Substitutions in a nanobody modelled against Listeria p60

The starting design is a 114-residue nanobody, placed against the probable endopeptidase p60 from Listeria, or possibly just one domain of it.

The target sequence: MTTYKAKTFSNLNKEAKKYLGAKYKYGARGPKSFDCSGYTGYVYEKSVNKKLPRSAKQQYKSAKKVKKANLKKGDLVFFNYGSGIAHVGIYVGSGEMINAENSGVKYSKISSGYWKKYIAGYGRVAELK

The starting nanobody: QVQLVETGGGLVQPGGSLRLSCTASGFTVRSRVMTWYRQAPGKQRELVAVIPPKTNNTNYTDSVRGRFTISRDNTKNMVYLQMNSLKPEDTAVYYCNVFRYSSWGQGTQVTVSS

Co-folded model of the target and the binder:
Amino acid sequence: MTTYKAKTFSNLNKEAKKYLGAKYKYGARGPKSFDCSGYTGYVYEKSVNKKLPRSAKQQYKSAKKVKKANLKKGDLVFFNYGSGIAHVGIYVGSGEMINAENSGVKYSKISSGYWKKYIAGYGRVAELK
Amino acid sequence: QVQLVETGGGLVQPGGSLRLSCTASGFTVRSRVMTWYRQAPGKQRELVAVIPPKTNNTNYTDSVRGRFTISRDNTKNMVYLQMNSLKPEDTAVYYCNVFRYSSWGQGTQVTVSS
Repeated sequence: MTTYKAKTFSNLNKEAKKYLGAKYKYGARGPKSFDCSGYTGYVYEKSVNKKLPRSAKQQYKSAKKVKKANLKKGDLVFFNYGSGIAHVGIYVGSGEMINAENSGVKYSKISSGYWKKYIAGYGRVAELK
Repeated sequence: QVQLVETGGGLVQPGGSLRLSCTASGFTVRSRVMTWYRQAPGKQRELVAVIPPKTNNTNYTDSVRGRFTISRDNTKNMVYLQMNSLKPEDTAVYYCNVFRYSSWGQGTQVTVSS
């Protein structure tokens, strides 16, 4: 398959949404099932030809750190429950991310509710048009 | 082999209380992030509560905050969900799980009706 695709949030989001409802499986990299960083990696690679490191920790370490005020659609949101970076999702605007968690690939609110407490930071892994 | 067995569900009137138990085997709950989810008929499974290894770092979905309490007993390798002020909308099958584990137990049915 020709792998060139325009590096836009629209293309990223289109790919991300294909997997809504996909099952969570630790160690999985898609397309049938995903863990959190397997999902972000798969979506970025398939949509905008950007390979990401395998784990959430490595994705955070390698990403350009972004302050909340500069957060853009497509940026990664990272979470820490107390022992380091443990989860990652893709910011899609309006205080929401799309992420693979135990109950599957879904939208999750990050501006309030359960996830907000554990936000550890934001990272940009590609400049999207 | 990881196994999670949920118990303690039942029929209760609105305003009532139930305590759910999760017996874990194949790992120790002490050092793991433990969770409760629920699934109402025709709906996706939703996260309800989480307890990281440090117990003062718990959190809840907005609809149960202030009414439900997640806790852990490391000596019995168990996790609990104390559910107070129950409402009909809390009716669901409740599942415990451990962070990053992709299999589910049978769950325990909670039914809140007058």

Residues are numbered sequentially along each chain, without an antibody numbering scheme. All the complexes here are predicted structures, and effects on binding are read from their computed scores rather than measured.

The nanobody's CDR3 runs past the target's loop residue N102 and reaches Y24, K25, Y26 and A86. CDR2 lies against a helical patch formed by the target's Y114, K117 and Y118, while all three CDRs meet its Y81. The framework contributes too, with binder Y37 hydrogen bonding to target E101 and binder L47 resting on target Y114. Each candidate is compared with the template, meaning the best design so far, and every substitution is in the nanobody.

The first candidate is R100T, in CDR3. The arginine lies against the target's Y26 and hydrogen bonds to the backbone of A86, while its own backbone bonds to N102. Predicted affinity is far lower, and the model cannot place the variant with confidence. Threonine is probably too short to cover the tyrosine ring or reach A86.

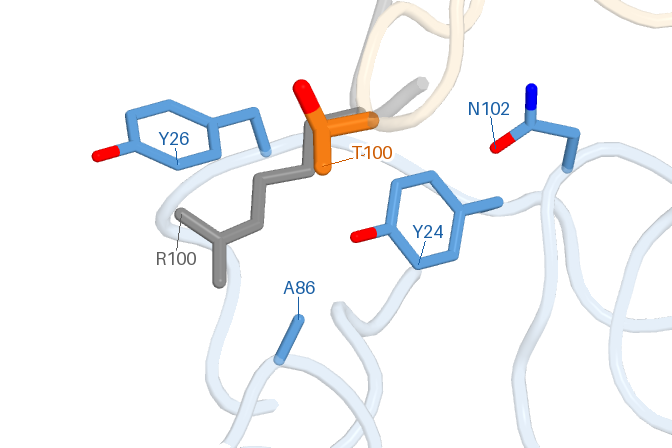
R100T near the target's Y24, Y26, A86 and N102, with the old side chain in gray, the new one in orange and target residues in blue. Each close-up shows one of several predicted models, with close polar atoms joined by dashes; some don't hold up in repeat predictions, and the text doesn't count them.

P52W replaces a CDR2 proline that rests on the target's Y81. This candidate is far inferior by the score, with no reliable binding mode. Proline is compact and restricts the backbone, so tryptophan may both crowd the site and loosen the loop.

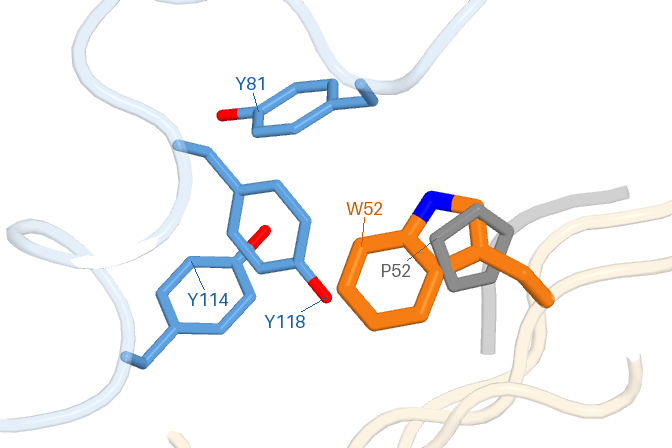
P52W beside target residues Y81, Y114 and Y118.

P52L puts leucine at the same contact with target Y81. The predicted effect is strongly negative, and the placement is again uncertain. Hydrophobic character alone does not seem to substitute for the shape of the proline ring.

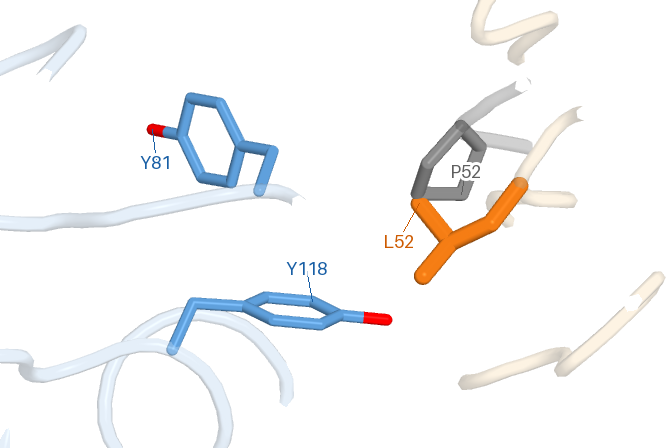
P52L with the target's Y81 and Y118.

At the base of CDR3, N97R changes an asparagine that only grazes the target's N102. Predicted affinity falls sharply, and no dependable complex emerges. So faint a contact explains little, though there may be no room here for a long, charged side chain.

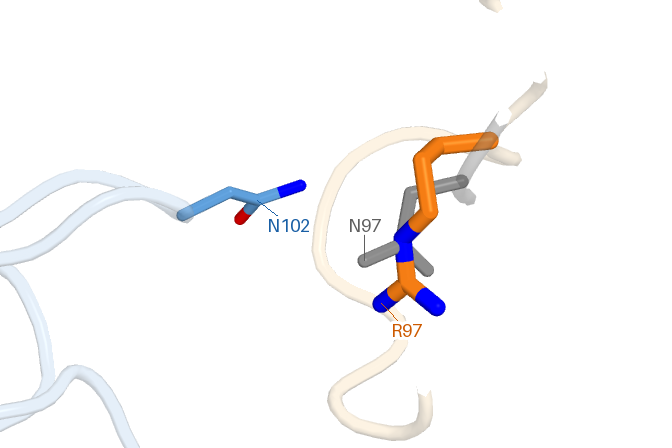
N97R next to target N102.

R100G removes the side chain that meets the target's Y26 and A86. By the score it is inferior, though less severely than threonine, and its docking is unresolved. Both replacements give up arginine's reach, the likely common cost; the contacts do not say why glycine fares less badly.

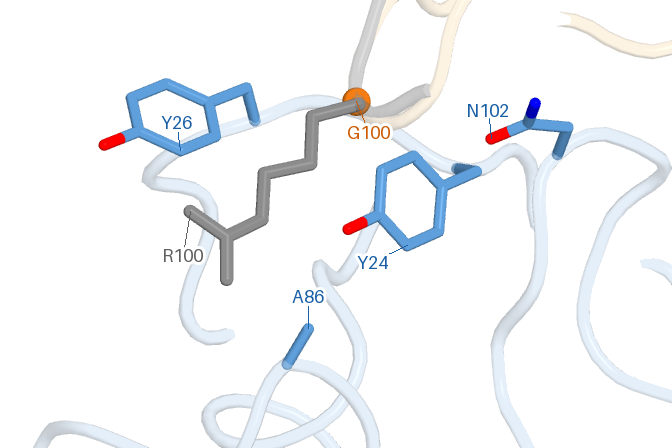
R100G among target residues Y24, Y26, A86 and N102.

S102R alters the binder's own residue 102, a CDR3 serine nestled against the target's Y24 and K25. The predicted effect is heavily negative, leaving no trustworthy structure. Arginine could be too bulky, and its positive charge may be unwelcome beside that lysine.

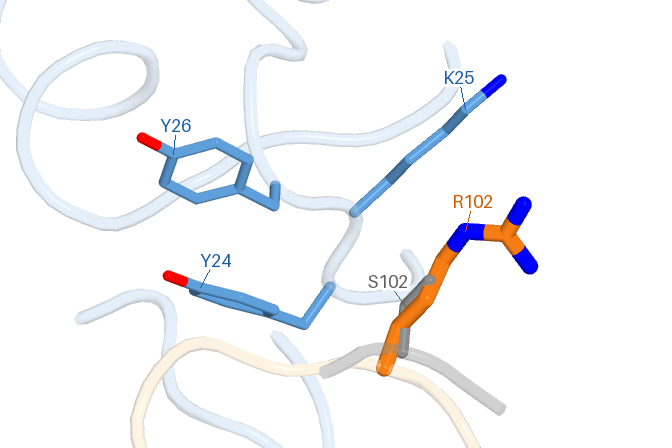
S102R alongside the target's Y24, K25 and Y26.

V50W/V98A changes two valines. V50 in CDR2 leans on the target's Y114 and Y118, and V98 in CDR3 bonds through its backbone to N102. The pair is far inferior by the score and has no settled orientation. Tryptophan crowding the two tyrosines is a plausible cause, but its effect cannot be separated from the alanine's.

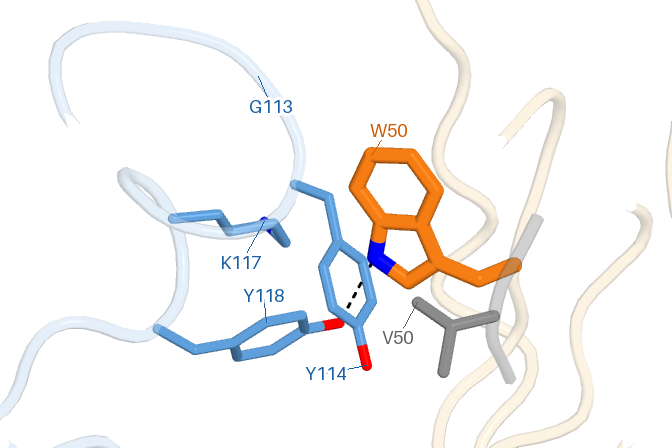
V50W facing target residues G113, Y114, K117 and Y118.

T58Y acts on a CDR2 threonine whose backbone hydrogen bonds to the target's K117. Predicted affinity is higher, and this candidate becomes the template. The backbone bond survives, and binder K54 now touches target G82. The tyrosine ring makes no evident contact of its own, so any benefit may come indirectly, through how the loop sits.

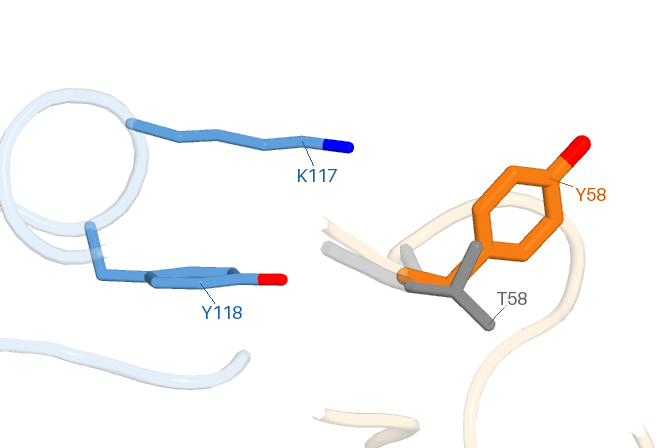
T58Y near the target's K117 and Y118.

P53A/N97S pairs a change at a CDR2 proline that has no consistent target contact with one at the asparagine skimming target N102. The predicted effect is negative. S97 gains a hydrogen bond to N102, and binder N57 gains one to target K117. However, binder P52 and N57 lose their contacts with Y81, and K54 leaves G82. These losses cluster around position 53, hinting that its proline shapes CDR2, though neither substitution is tested alone.

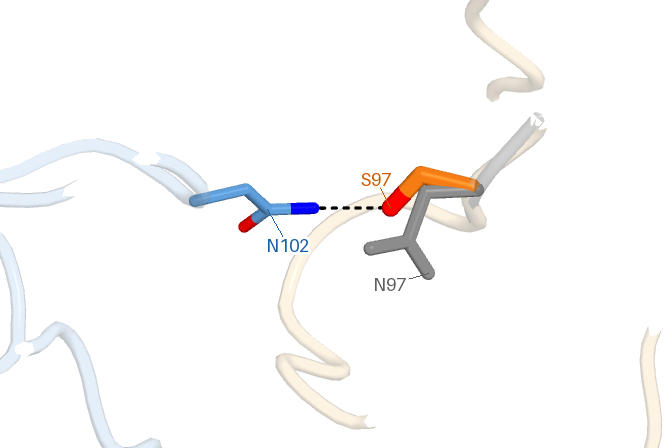
The N97S substitution beside target N102.

N97S/Y101H combines the same serine with a change at a CDR3 tyrosine whose backbone bonds to target N102. This pair is superior by the score and joins T58Y in the template. S97 hydrogen bonds to N102, and H101 keeps the backbone bond. Binder N56 adds a backbone bond to target K117, while R100 loses its bond to N102. Serine's short hydroxyl seems well placed, but the credit belongs to the pair.

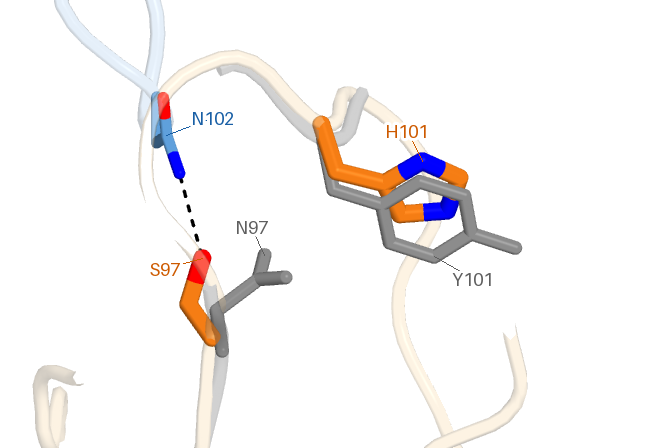
Y101H and N97S around the target's N102.

N59F replaces a well-connected CDR2 asparagine. It fits against the target's Y114, K117 and Y118, bonding to the Y114 backbone and, through its own backbone, to Y118. Predicted affinity is much lower, and the model finds no convincing arrangement. Phenylalanine cannot supply the side-chain hydrogen bond and is probably too large.

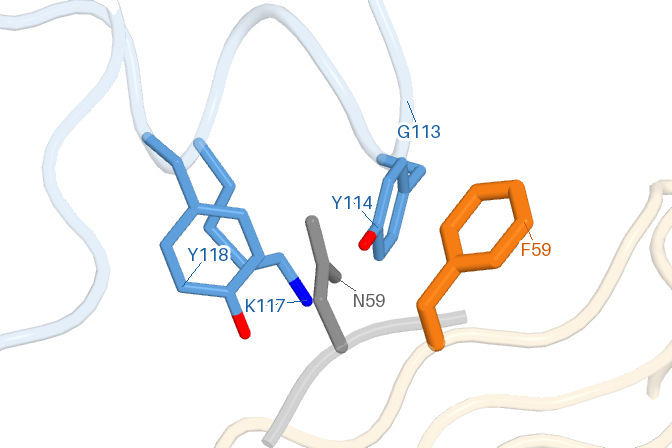
N59F against target residues G113, Y114, K117 and Y118.

F99K exchanges the CDR3 ring that sits on the target's Y81 and A86 for a lysine. The result is far inferior by the score, and its position on the target is uncertain. A flexible, charged chain is likely a poor match for this nonpolar contact.

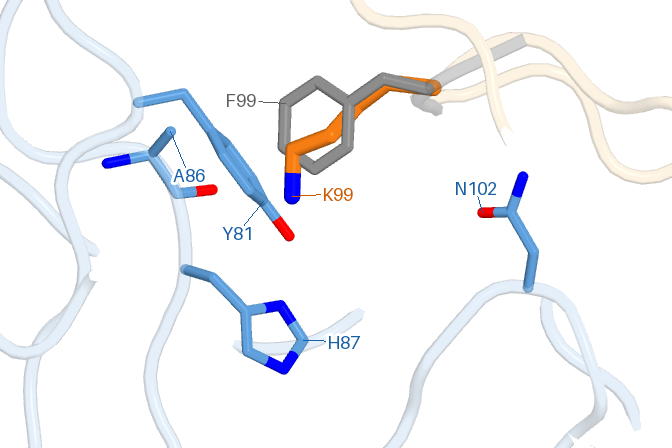
F99K laid onto the earlier design's pose, with the target's Y81, A86, H87 and N102.

P52Y/N57W introduces two aromatics into CDR2. In the template, P52 touches both Y81 and Y118 of the target, while N57 bonds to the Y81 backbone and uses its own backbone to bond to Y118. The predicted effect is strongly negative, with no credible docking. The proline change could suffice, given the earlier results there, but N57W may add to the cost.

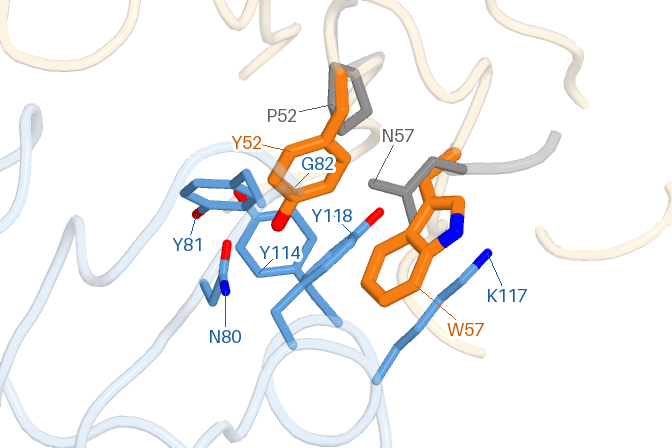
N57W and P52Y laid onto the earlier design's pose, near target Y81, G82, Y114, K117 and Y118.

V50G strips away the valine side chain that leans on the target's Y114 and Y118. Predicted affinity is far higher, and the substitution enters the template. Glycine hardly meets either tyrosine, but new hydrogen bonds appear nearby: binder N59 to the backbone of target G113, binder Y60 to target Y114 backbone to backbone, and binder D62 to target S112. The valine may have been a spacer, keeping this face of the nanobody from settling against the helix. That would also fit the poor showing of the pair containing V50W.

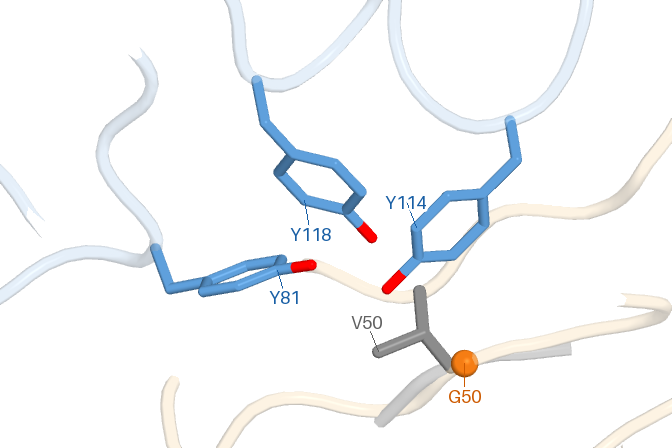
V50G with the target's Y81, Y114 and Y118.

S97R replaces the serine that hydrogen bonds to target N102. By the score, this candidate is far inferior. The arginine only brushes N102, and binder H101 loses its backbone bond to that residue. Farther away, the bonds from binder N59 to G113 and from Y60 to Y114 disappear. A long side chain here seems to shift the whole nanobody, consistent with N97R.

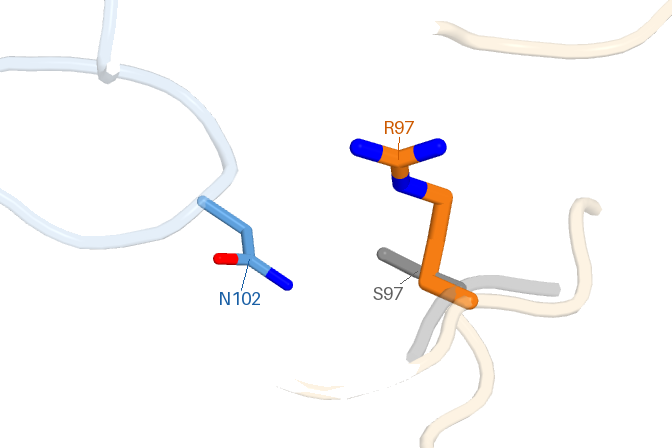
S97R beside the target's N102.

P52N tries a small polar residue in place of the proline touching target Y81 and Y118. Predicted affinity drops steeply, and the model offers no firm placement. Since asparagine fares poorly along with the larger replacements, bulk is unlikely to be the whole explanation. Proline's ring and backbone constraint probably matter.

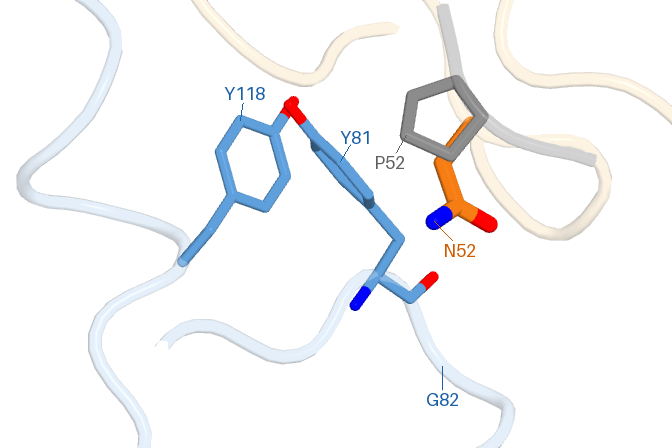
P52N laid onto the earlier design's pose, with target Y81, G82 and Y118.

N59Y changes the asparagine that now bonds to the backbones of both G113 and Y114 on the target, while still touching K117 and Y118. The predicted effect is severely negative, and the binding mode is unresolved. Tyrosine's hydroxyl presumably lies too far out to replace the amide, and its ring brings the same bulk as phenylalanine.

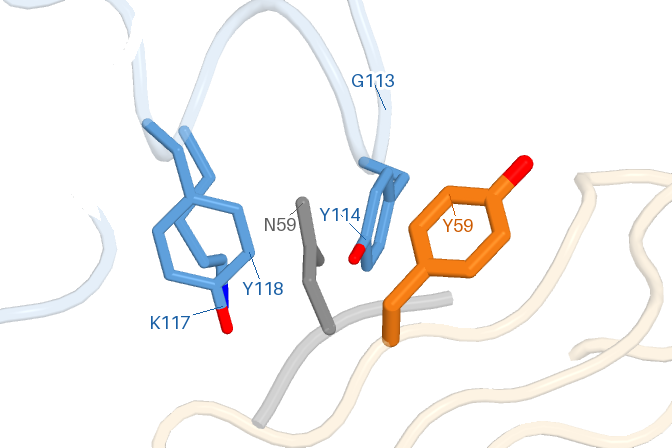
N59Y among the target's G113, Y114, K117 and Y118.

The best design overall carries V50G/T58Y/N97S/Y101H. It is far superior to the start by the score, and its interface is predicted with confidence.

Its sequence: QVQLVETGGGLVQPGGSLRLSCTASGFTVRSRVMTWYRQAPGKQRELVAGIPPKTNNYNYTDSVRGRFTISRDNTKNMVYLQMNSLKPEDTAVYYCSVFRHSSWGQGTQVTVSS

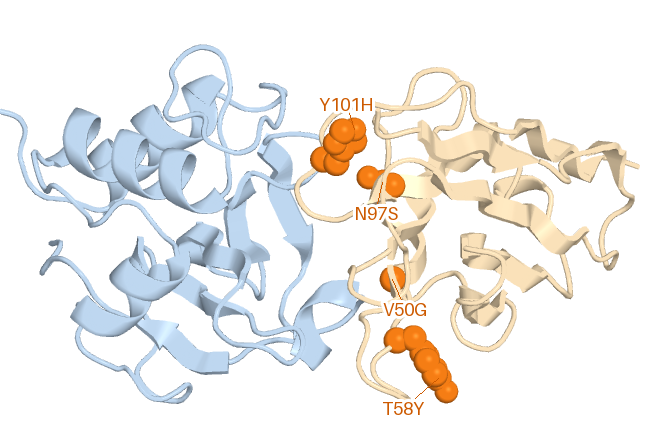
The final complex, with the target in pale blue, the binder in pale orange and the side chains that differ from the start as orange spheres.

On this target, the predictions favor a close approach to the stretch from S112 to Y118. That means glycine at binder position 50 and a compact amide at 59, with Y60 and D62 adding hydrogen bonds. Tyrosine is preferred to threonine at 58, although the contact there is through the backbone. Around the target's Y81, the models favor proline at binder position 52 and a nonpolar ring at 99, with V33 and N57 completing the contact.

The target's N102 is a hub for hydrogen bonds from the CDR3 backbone and from a small serine at 97, which is favored together with H101. The binder's long R100 spans target Y26 and A86, and its small S102 suits the spot beside Y24. The predictions argue against replacing P52, shortening R100, placing aromatics at 59, or putting long positive side chains at binder positions 97, 99 and 102.